# Shaping a minibinder against a Bacteroidales DUF4286 protein

The target was a DUF4286 domain-containing protein from Bacteroidales.

Target sequence: MIVYNTTFHAHNDAVERFLEWLRAEYIPKATVDGRLSEPRLTLVLNAEESDGRNYSLQFRASDVDTLRAWYEEVGDDLVEEMAKRFGHQVAGFSTLLEEVDL

Starting binder sequence: KRRILLYQFFFYDDDDGSLKKVYVYQDEDGKNITVIVKDKDGNDVDDDTTKQALKKMKKVPDIPKFIIELLKQ

Predicted starting complex, target first:
């Protein structure tokens, strides 16, 4: 299983509106076709002072090819919509992680 | 067989208002990392836009520093 992690930096004055949009639009649209599942949103706890907050949003996908197809078909449009809605108030950093059995 | 996308960073350009993306790829041989900055249409960006990307990436603490160093080159 693959975990798709995006860490978002959202400026303090946009945080509440950004989280509402993630819950109402981003997450439902990202998961509607079932290629991404099990959304997990967490606040990144760090000591570094900043004009915003960092939030990690994770999804699970079956494999890298599925995630790549989703990104090309759905993900790019969602990121573009996010940028248009929030402008420079939000930026994101995405990584791919592979689950390791415990 | 293919380049593997390891990381992606997006931001909104202060100068022209458009979406910009930083892509970090690993070559199939696993030895080379390529960092590419593109606009929303897939075109290359100028040095000033690359400097803006660096400034904005520093606000996200989870970004590996080697990516920052590669962009400076």

All structures and binding effects described here were predicted by computation, and none was measured.

## The binder's loop and second helix

The first replacement was D62W, at a binder loop position where Asp62 hydrogen-bonded to the target's Thr7. In predicted binding, the variant was essentially unchanged. Trp62 gave up that bond and lay against the target's His9, Ala91, Gly92 and Phe93, while contacts shifted elsewhere. The new packing may only have offset what was lost. The starting design remained the template, the best design so far on which each variant was built.

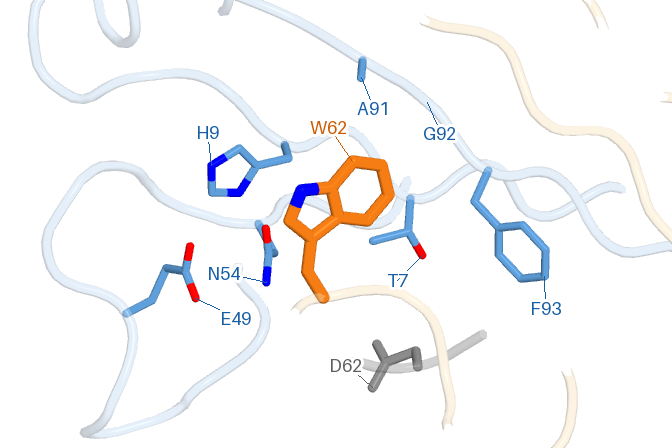
D62W near target Thr7, His9 and Phe93, with the old binder laid onto the new pose, the old side chain gray, the new one orange and target residues blue. Dashes in these pictures mark polar contacts in a single prediction; the text goes by what most predictions agree on, which may be fewer bonds.

I67F changed a residue of the binder's second helix that rested on the target's Phe93. The computed change in binding was negligible. Phe67 touched the same residue, suggesting that a ring offered little that isoleucine had not supplied, and the template kept Ile67.

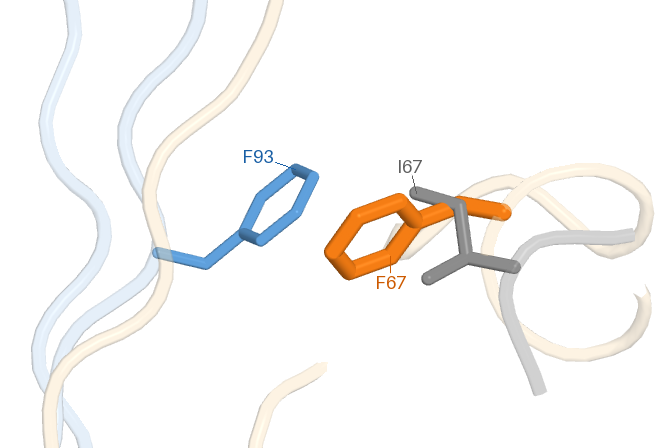
I67F beside the target's Phe93.

## The paired strands

Q8S shortened Gln8 in the binder's first strand, which packed against and hydrogen-bonded to the target's Tyr71 while its backbone paired with target Ser94. The predicted consequence was weaker binding. The complex could not be modelled reliably, so no new contacts could be read. Serine may have been too short to reach Tyr71, and Gln8 stayed.

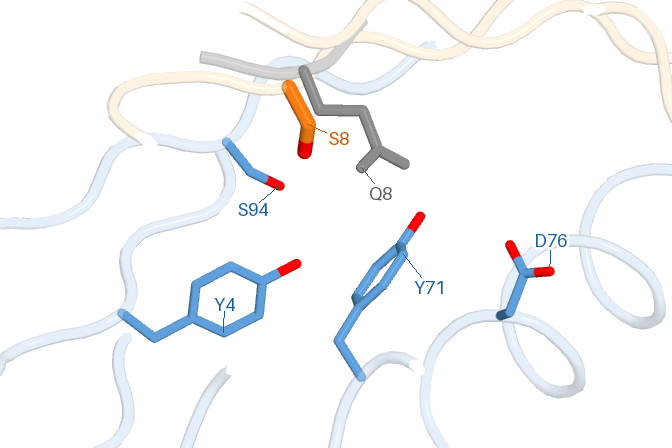
Q8S with the target's Tyr4, Tyr71, Asp76 and Ser94.

## The loop over the target's sheet

V60I added a carbon to the binder's Val60, a loop residue touching the target's Thr7. It was a large gain for predicted binding. Ile60 kept that contact and also reached the target's His9, Gly92 and Phe93. The longer side chain probably filled space over the sheet that valine had left open, burying more nonpolar surface. This variant became the template.

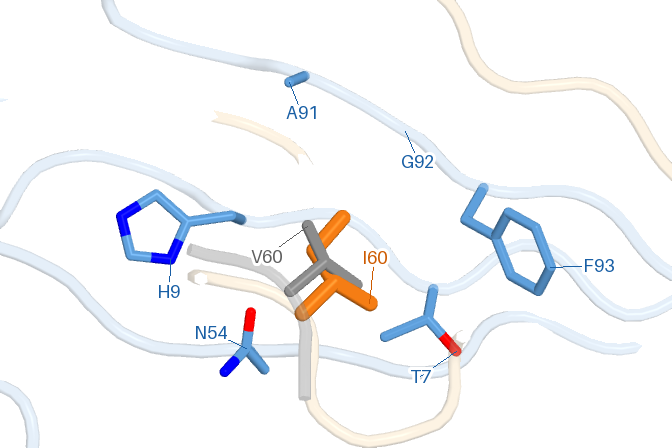
V60I among the target's Thr7, His9, Gly92 and Phe93.

## Around the target's Phe93 and Gly87

Y7F and Y12F together removed the hydroxyls from two tyrosines of the binder's first strand. Tyr7 had touched the target's Phe93 and Thr95, and Tyr12 its Gly87 and His88. The pair was predicted to reduce affinity. The binder's Phe7 kept the same partners, while Phe12 exchanged target His88 for Ala83, which binder Leu19 no longer touched. Neither replacement could be blamed separately, and both were dropped.

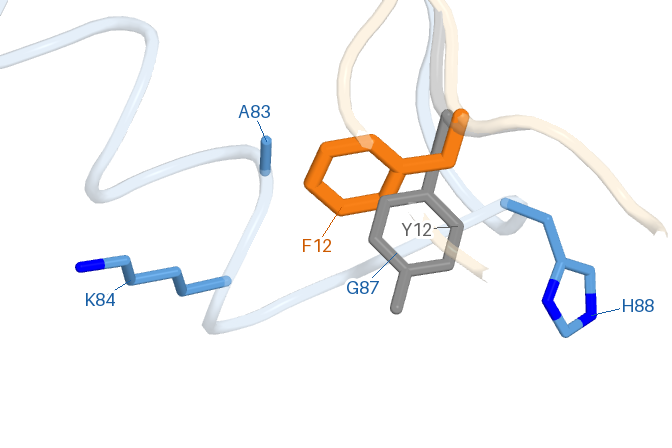
Y12F near the target's Ala83, Lys84, Gly87 and His88.

I63V trimmed the binder's Ile63, a loop residue lying on the target's Phe93. In the model, this variant looked like a better binder than the template. Val63 still met Phe93, and a salt bridge appeared elsewhere between binder Arg2 and target Asp65. The smaller residue may have let the loop settle more comfortably, although the local contacts did not explain the gain. I63V was carried forward.

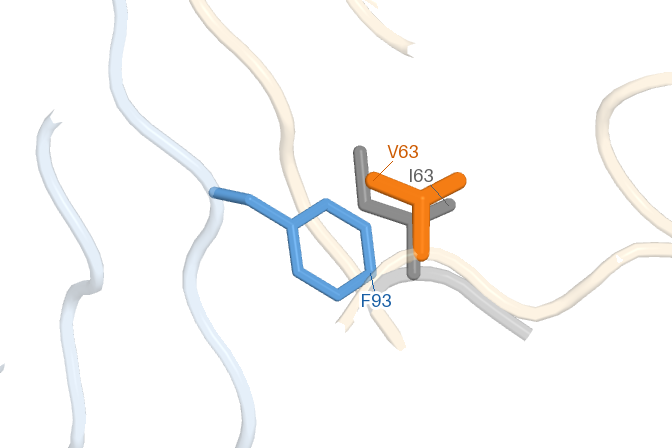
I63V next to the target's Phe93.

L6M and F9Y came together in the binder's first strand. Leu6 had only grazed the target's Ser94, Thr95 and Leu96, whereas Phe9 lay against its Ala91, Gly92 and Phe93. Predicted binding was severely impaired. Binder Met6 made a backbone hydrogen bond to Leu96 and Tyr9 kept the old partners, but the binder's Lys59 and Ile60 lost their packing against target His9. The added hydroxyl might have disturbed the loop region, though the two replacements were not separated. Neither was kept.

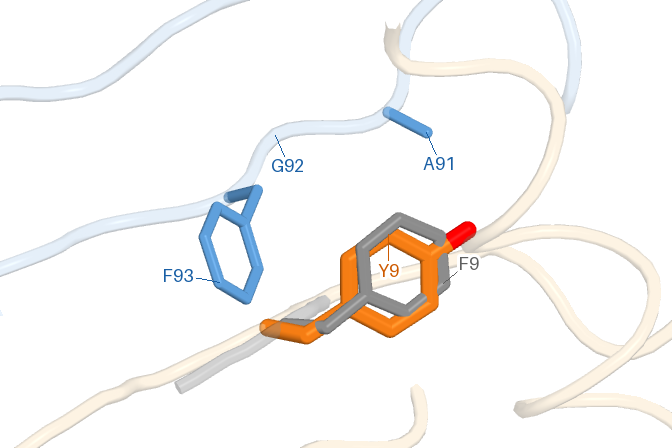
F9Y beside the target's Ala91, Gly92 and Phe93.

## The binder's strands and the target's helix

The next variant combined F11W and L19Q. The binder's Phe11, in the first strand, had merely brushed target Ala91, while Leu19, in the second, sat against Val79, Glu80 and Ala83 of the target's helix. No clear change in binding was computed. Trp11 stayed at the margin and Gln19 held only Val79, but binder Tyr12 gained contacts with target Val79 and Met82. Gains and losses may have cancelled, and the template was left alone.

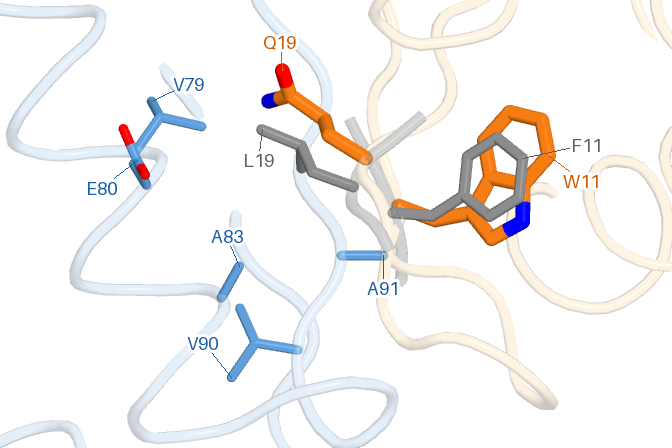
L19Q and F11W with the target's Val79, Glu80, Ala83, Val90 and Ala91.

F9K put lysine in place of the binder's Phe9, whose ring covered the target's Ala91, Gly92 and Phe93. As a consequence, predicted binding worsened sharply, and no dependable bound arrangement emerged. A flexible, charged side chain was probably a poor match for this nonpolar stretch, since burying an unpaired charge is costly. Phe9 was retained.

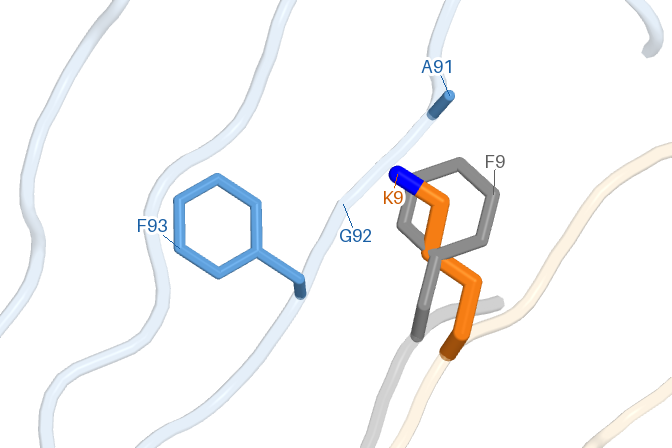
F9K with the target's Ala91, Gly92 and Phe93.

F10I altered the next binder residue along the strand. Phe10 had contacted the target's Phe8, Val79, Met82, Ala91 and Gly92, and its backbone had paired with Gly92. The replacement was predicted to be binding-neutral. Ile10 lost Phe8 and Ala91 but preserved the rest, including the backbone bond, so the full reach of the ring appeared dispensable. The template did not change.

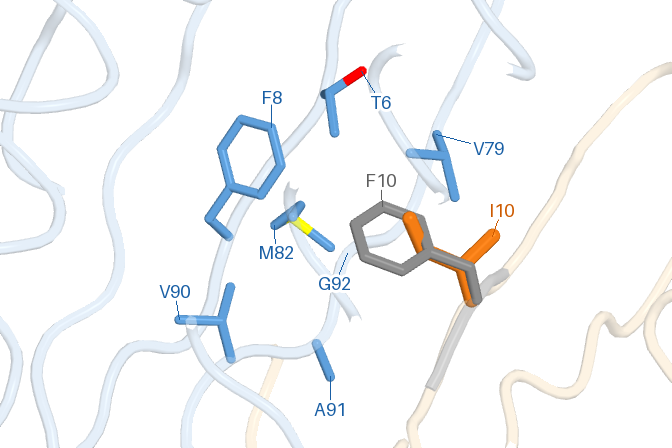
F10I among the target's Phe8, Val79, Met82, Ala91 and Gly92.

F10L tried leucine in the same place, where binder Phe10 spanned the target's strands and helix. It was computed to be strongly affinity-reducing. Leu10 kept the backbone bond to target Gly92 but packed only against Val79, and binder Leu19 came away from the target's Glu80 and Ala83. Leucine and isoleucine are equal in size but branch differently, so shape, perhaps through its effect on neighboring packing, seemed to matter more than hydrophobicity. The variant was set aside.

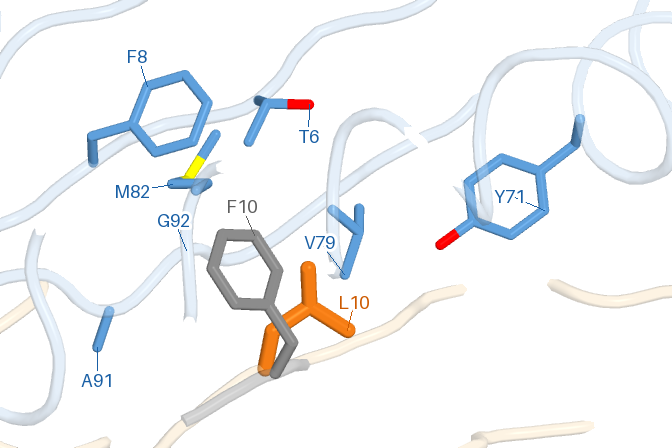
F10L among the target's Phe8, Tyr71, Val79, Met82 and Gly92.

Y12V replaced the binder's Tyr12, which leaned on Gly87 and His88 in a target loop. The modelled variant looked like a stronger binder than the template. Val12 held both contacts and added the target's Ala83, although the salt bridge from binder Arg2 disappeared. Valine is compact and favors strands, which may have suited the corner where the target's helix met its loop. Y12V joined the template.

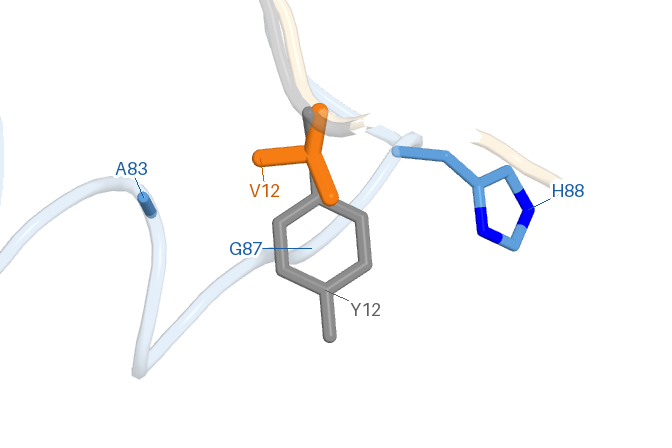
Y12V beside the target's Ala83, Gly87 and His88.

## The binder's loops

I60S and V63M changed two binder loop residues at once. Ile60 had touched the target's Thr7, His9, Gly92 and Phe93, and Val63 had touched Phe93. In terms of predicted binding, the variant was greatly impaired. Ser60 scarcely reached Phe93, while Met63 stayed against it. The binder's Lys59 also lost contacts with target His9 and Asn54, and its Ile67 left Phe93. Losing nonpolar bulk at position 60 was a plausible cause, given V60I, but methionine could have contributed. Both were discarded.

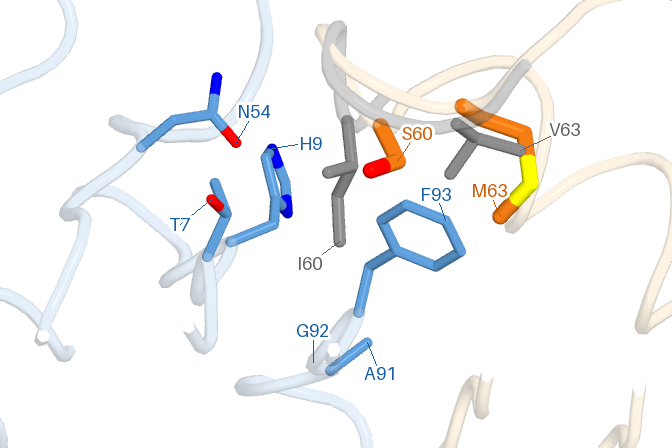
I60S and V63M with the target's Thr7, His9, Asn54 and Phe93.

R2K exchanged one positive residue for another near the binder's amino terminus, where Arg2 had no lasting contact with the target in this template. The predicted change in binding was close to none. Lys2 found no steady partner either, which probably explained the indifference, and Arg2 stayed.

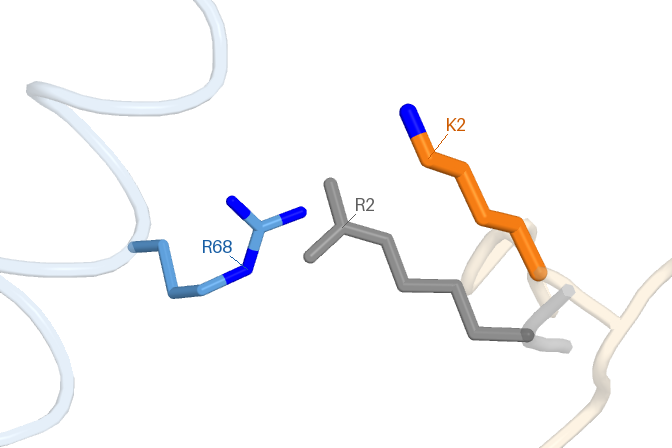
R2K with the target's Arg68.

## Facing the target's Tyr71, Asp76 and Val79

F10H and K21Y were made together. The binder's Phe10 had packed among the target's Phe8, Val79, Met82, Ala91 and Gly92. Lys21, in the binder's second strand, had hydrogen-bonded to target Tyr71 and formed a salt bridge with Asp76. Their joint consequence was improved predicted binding.

His10 kept Val79, Gly92 and the backbone pairing, while Tyr21 hydrogen-bonded to Asp76 and laid its ring on Val79. Binder Met57 also came against target Phe93. Tyrosine's combination of a polar tip and a packing surface may have outweighed the reduced contact at position 10, but neither replacement was tested alone. Both entered the template.

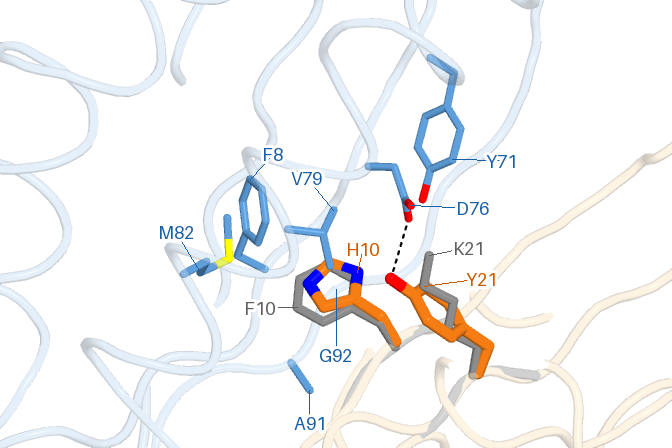
F10H and K21Y with the target's Tyr71, Asp76, Val79, Met82 and Gly92.

Q8L returned to the binder's Gln8, which now hydrogen-bonded to the target's Tyr71 and paired with the backbone of its Ser94. The replacement was neutral for predicted binding. Leu8 preserved the pairing and traded the side-chain hydrogen bond for packing against Tyr71. Taken with Q8S, this suggested that reaching Tyr71 mattered more than whether the contact was polar. The template kept Gln8.

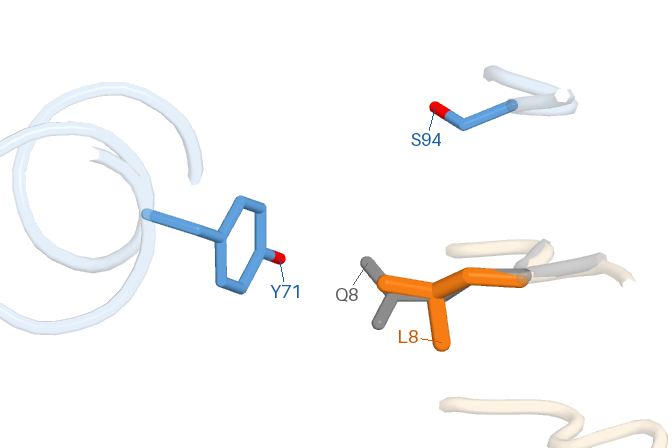
Q8L beside the target's Tyr71 and Ser94.

## The binder's second strand and amino terminus

Q26L made a polar residue of the binder's second strand nonpolar. Gln26 had made no consistent contact with the target. The replacement was computed to be affinity-neutral. Leu26 was likewise out of reach, so its hydrophobic surface presumably had nothing on the target to cover. It was not adopted.

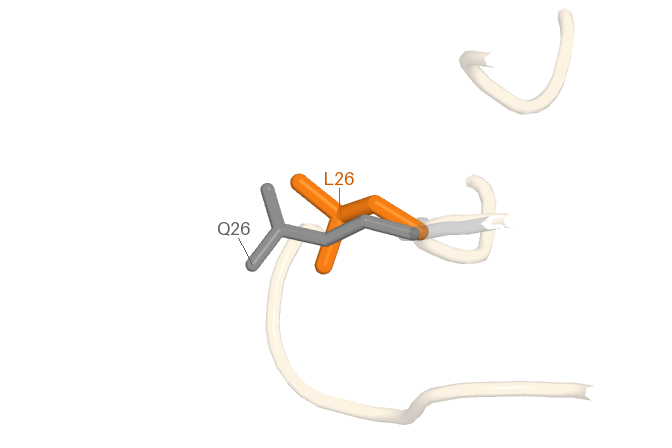
Q26L, with no target residue near enough to be drawn.

R2K was then tried on the updated template, where the binder's Arg2 still lacked a stable target partner. The modelled variant looked like neither a better nor a worse binder than the template. Lys2 again formed no persistent contact, consistent with a peripheral position, and the template stood.

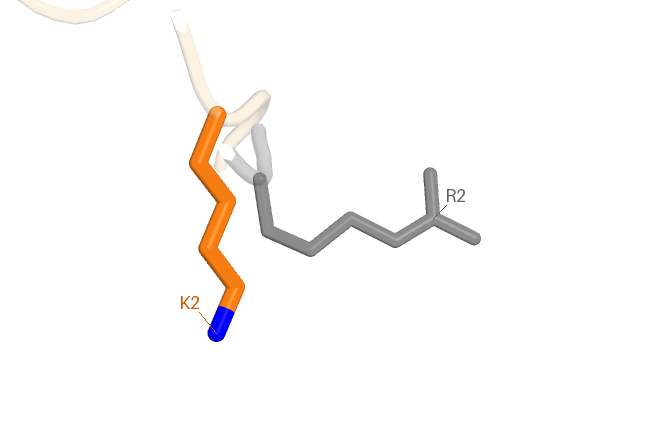
R2K, with no target residue close enough to show.

## The whole interface

The best design carried F10H, Y12V, K21Y, V60I and I63V. It was predicted to bind far better than the starting design, and its interface was modelled with confidence.

Final binder sequence: KRRILLYQFHFVDDDDGSLKYVYVYQDEDGKNITVIVKDKDGNDVDDDTTKQALKKMKKIPDVPKFIIELLKQ

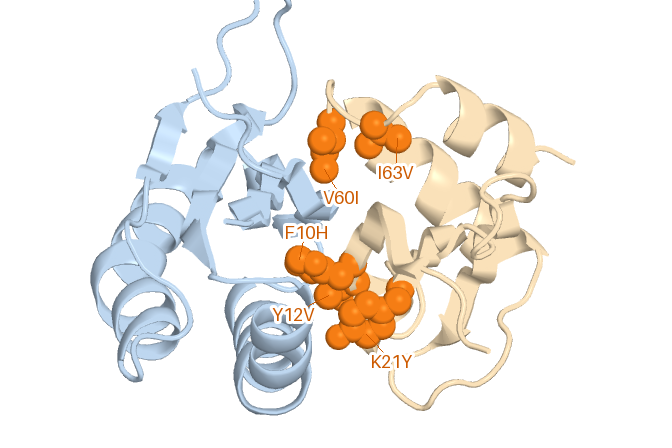
The final complex, with the target pale blue, the binder pale orange and side chains that differ from the start as orange spheres.

## What this target wants from a binder

The predictions favored a binder strand paired, through the backbones of positions 8 and 10, with the target's Ser94 and Gly92. They also favored largely nonpolar cover around the target's Phe93, supplied by the binder's Tyr7, Phe9, Met57, Ile60, Val63, Pro64 and Ile67. Fit counted for more than bulk: isoleucine beat valine by a wide margin at position 60, valine beat isoleucine at 63, and aromatic rings at 62 or 67 brought no clear benefit.

Along the target's helix, the predictions favored a side chain at binder position 8 long enough to reach target Tyr71, compact valine at 12, and histidine at 10 together with tyrosine at 21, which engaged the target's Asp76 and Val79.

The single replacements they disfavored were serine at binder position 8, lysine at 9 and leucine at 10. The pairs Y7F with Y12F, L6M with F9Y, and I60S with V63M also weakened predicted binding, while the replacements at positions 2 and 26, away from the main contacts, left it about the same.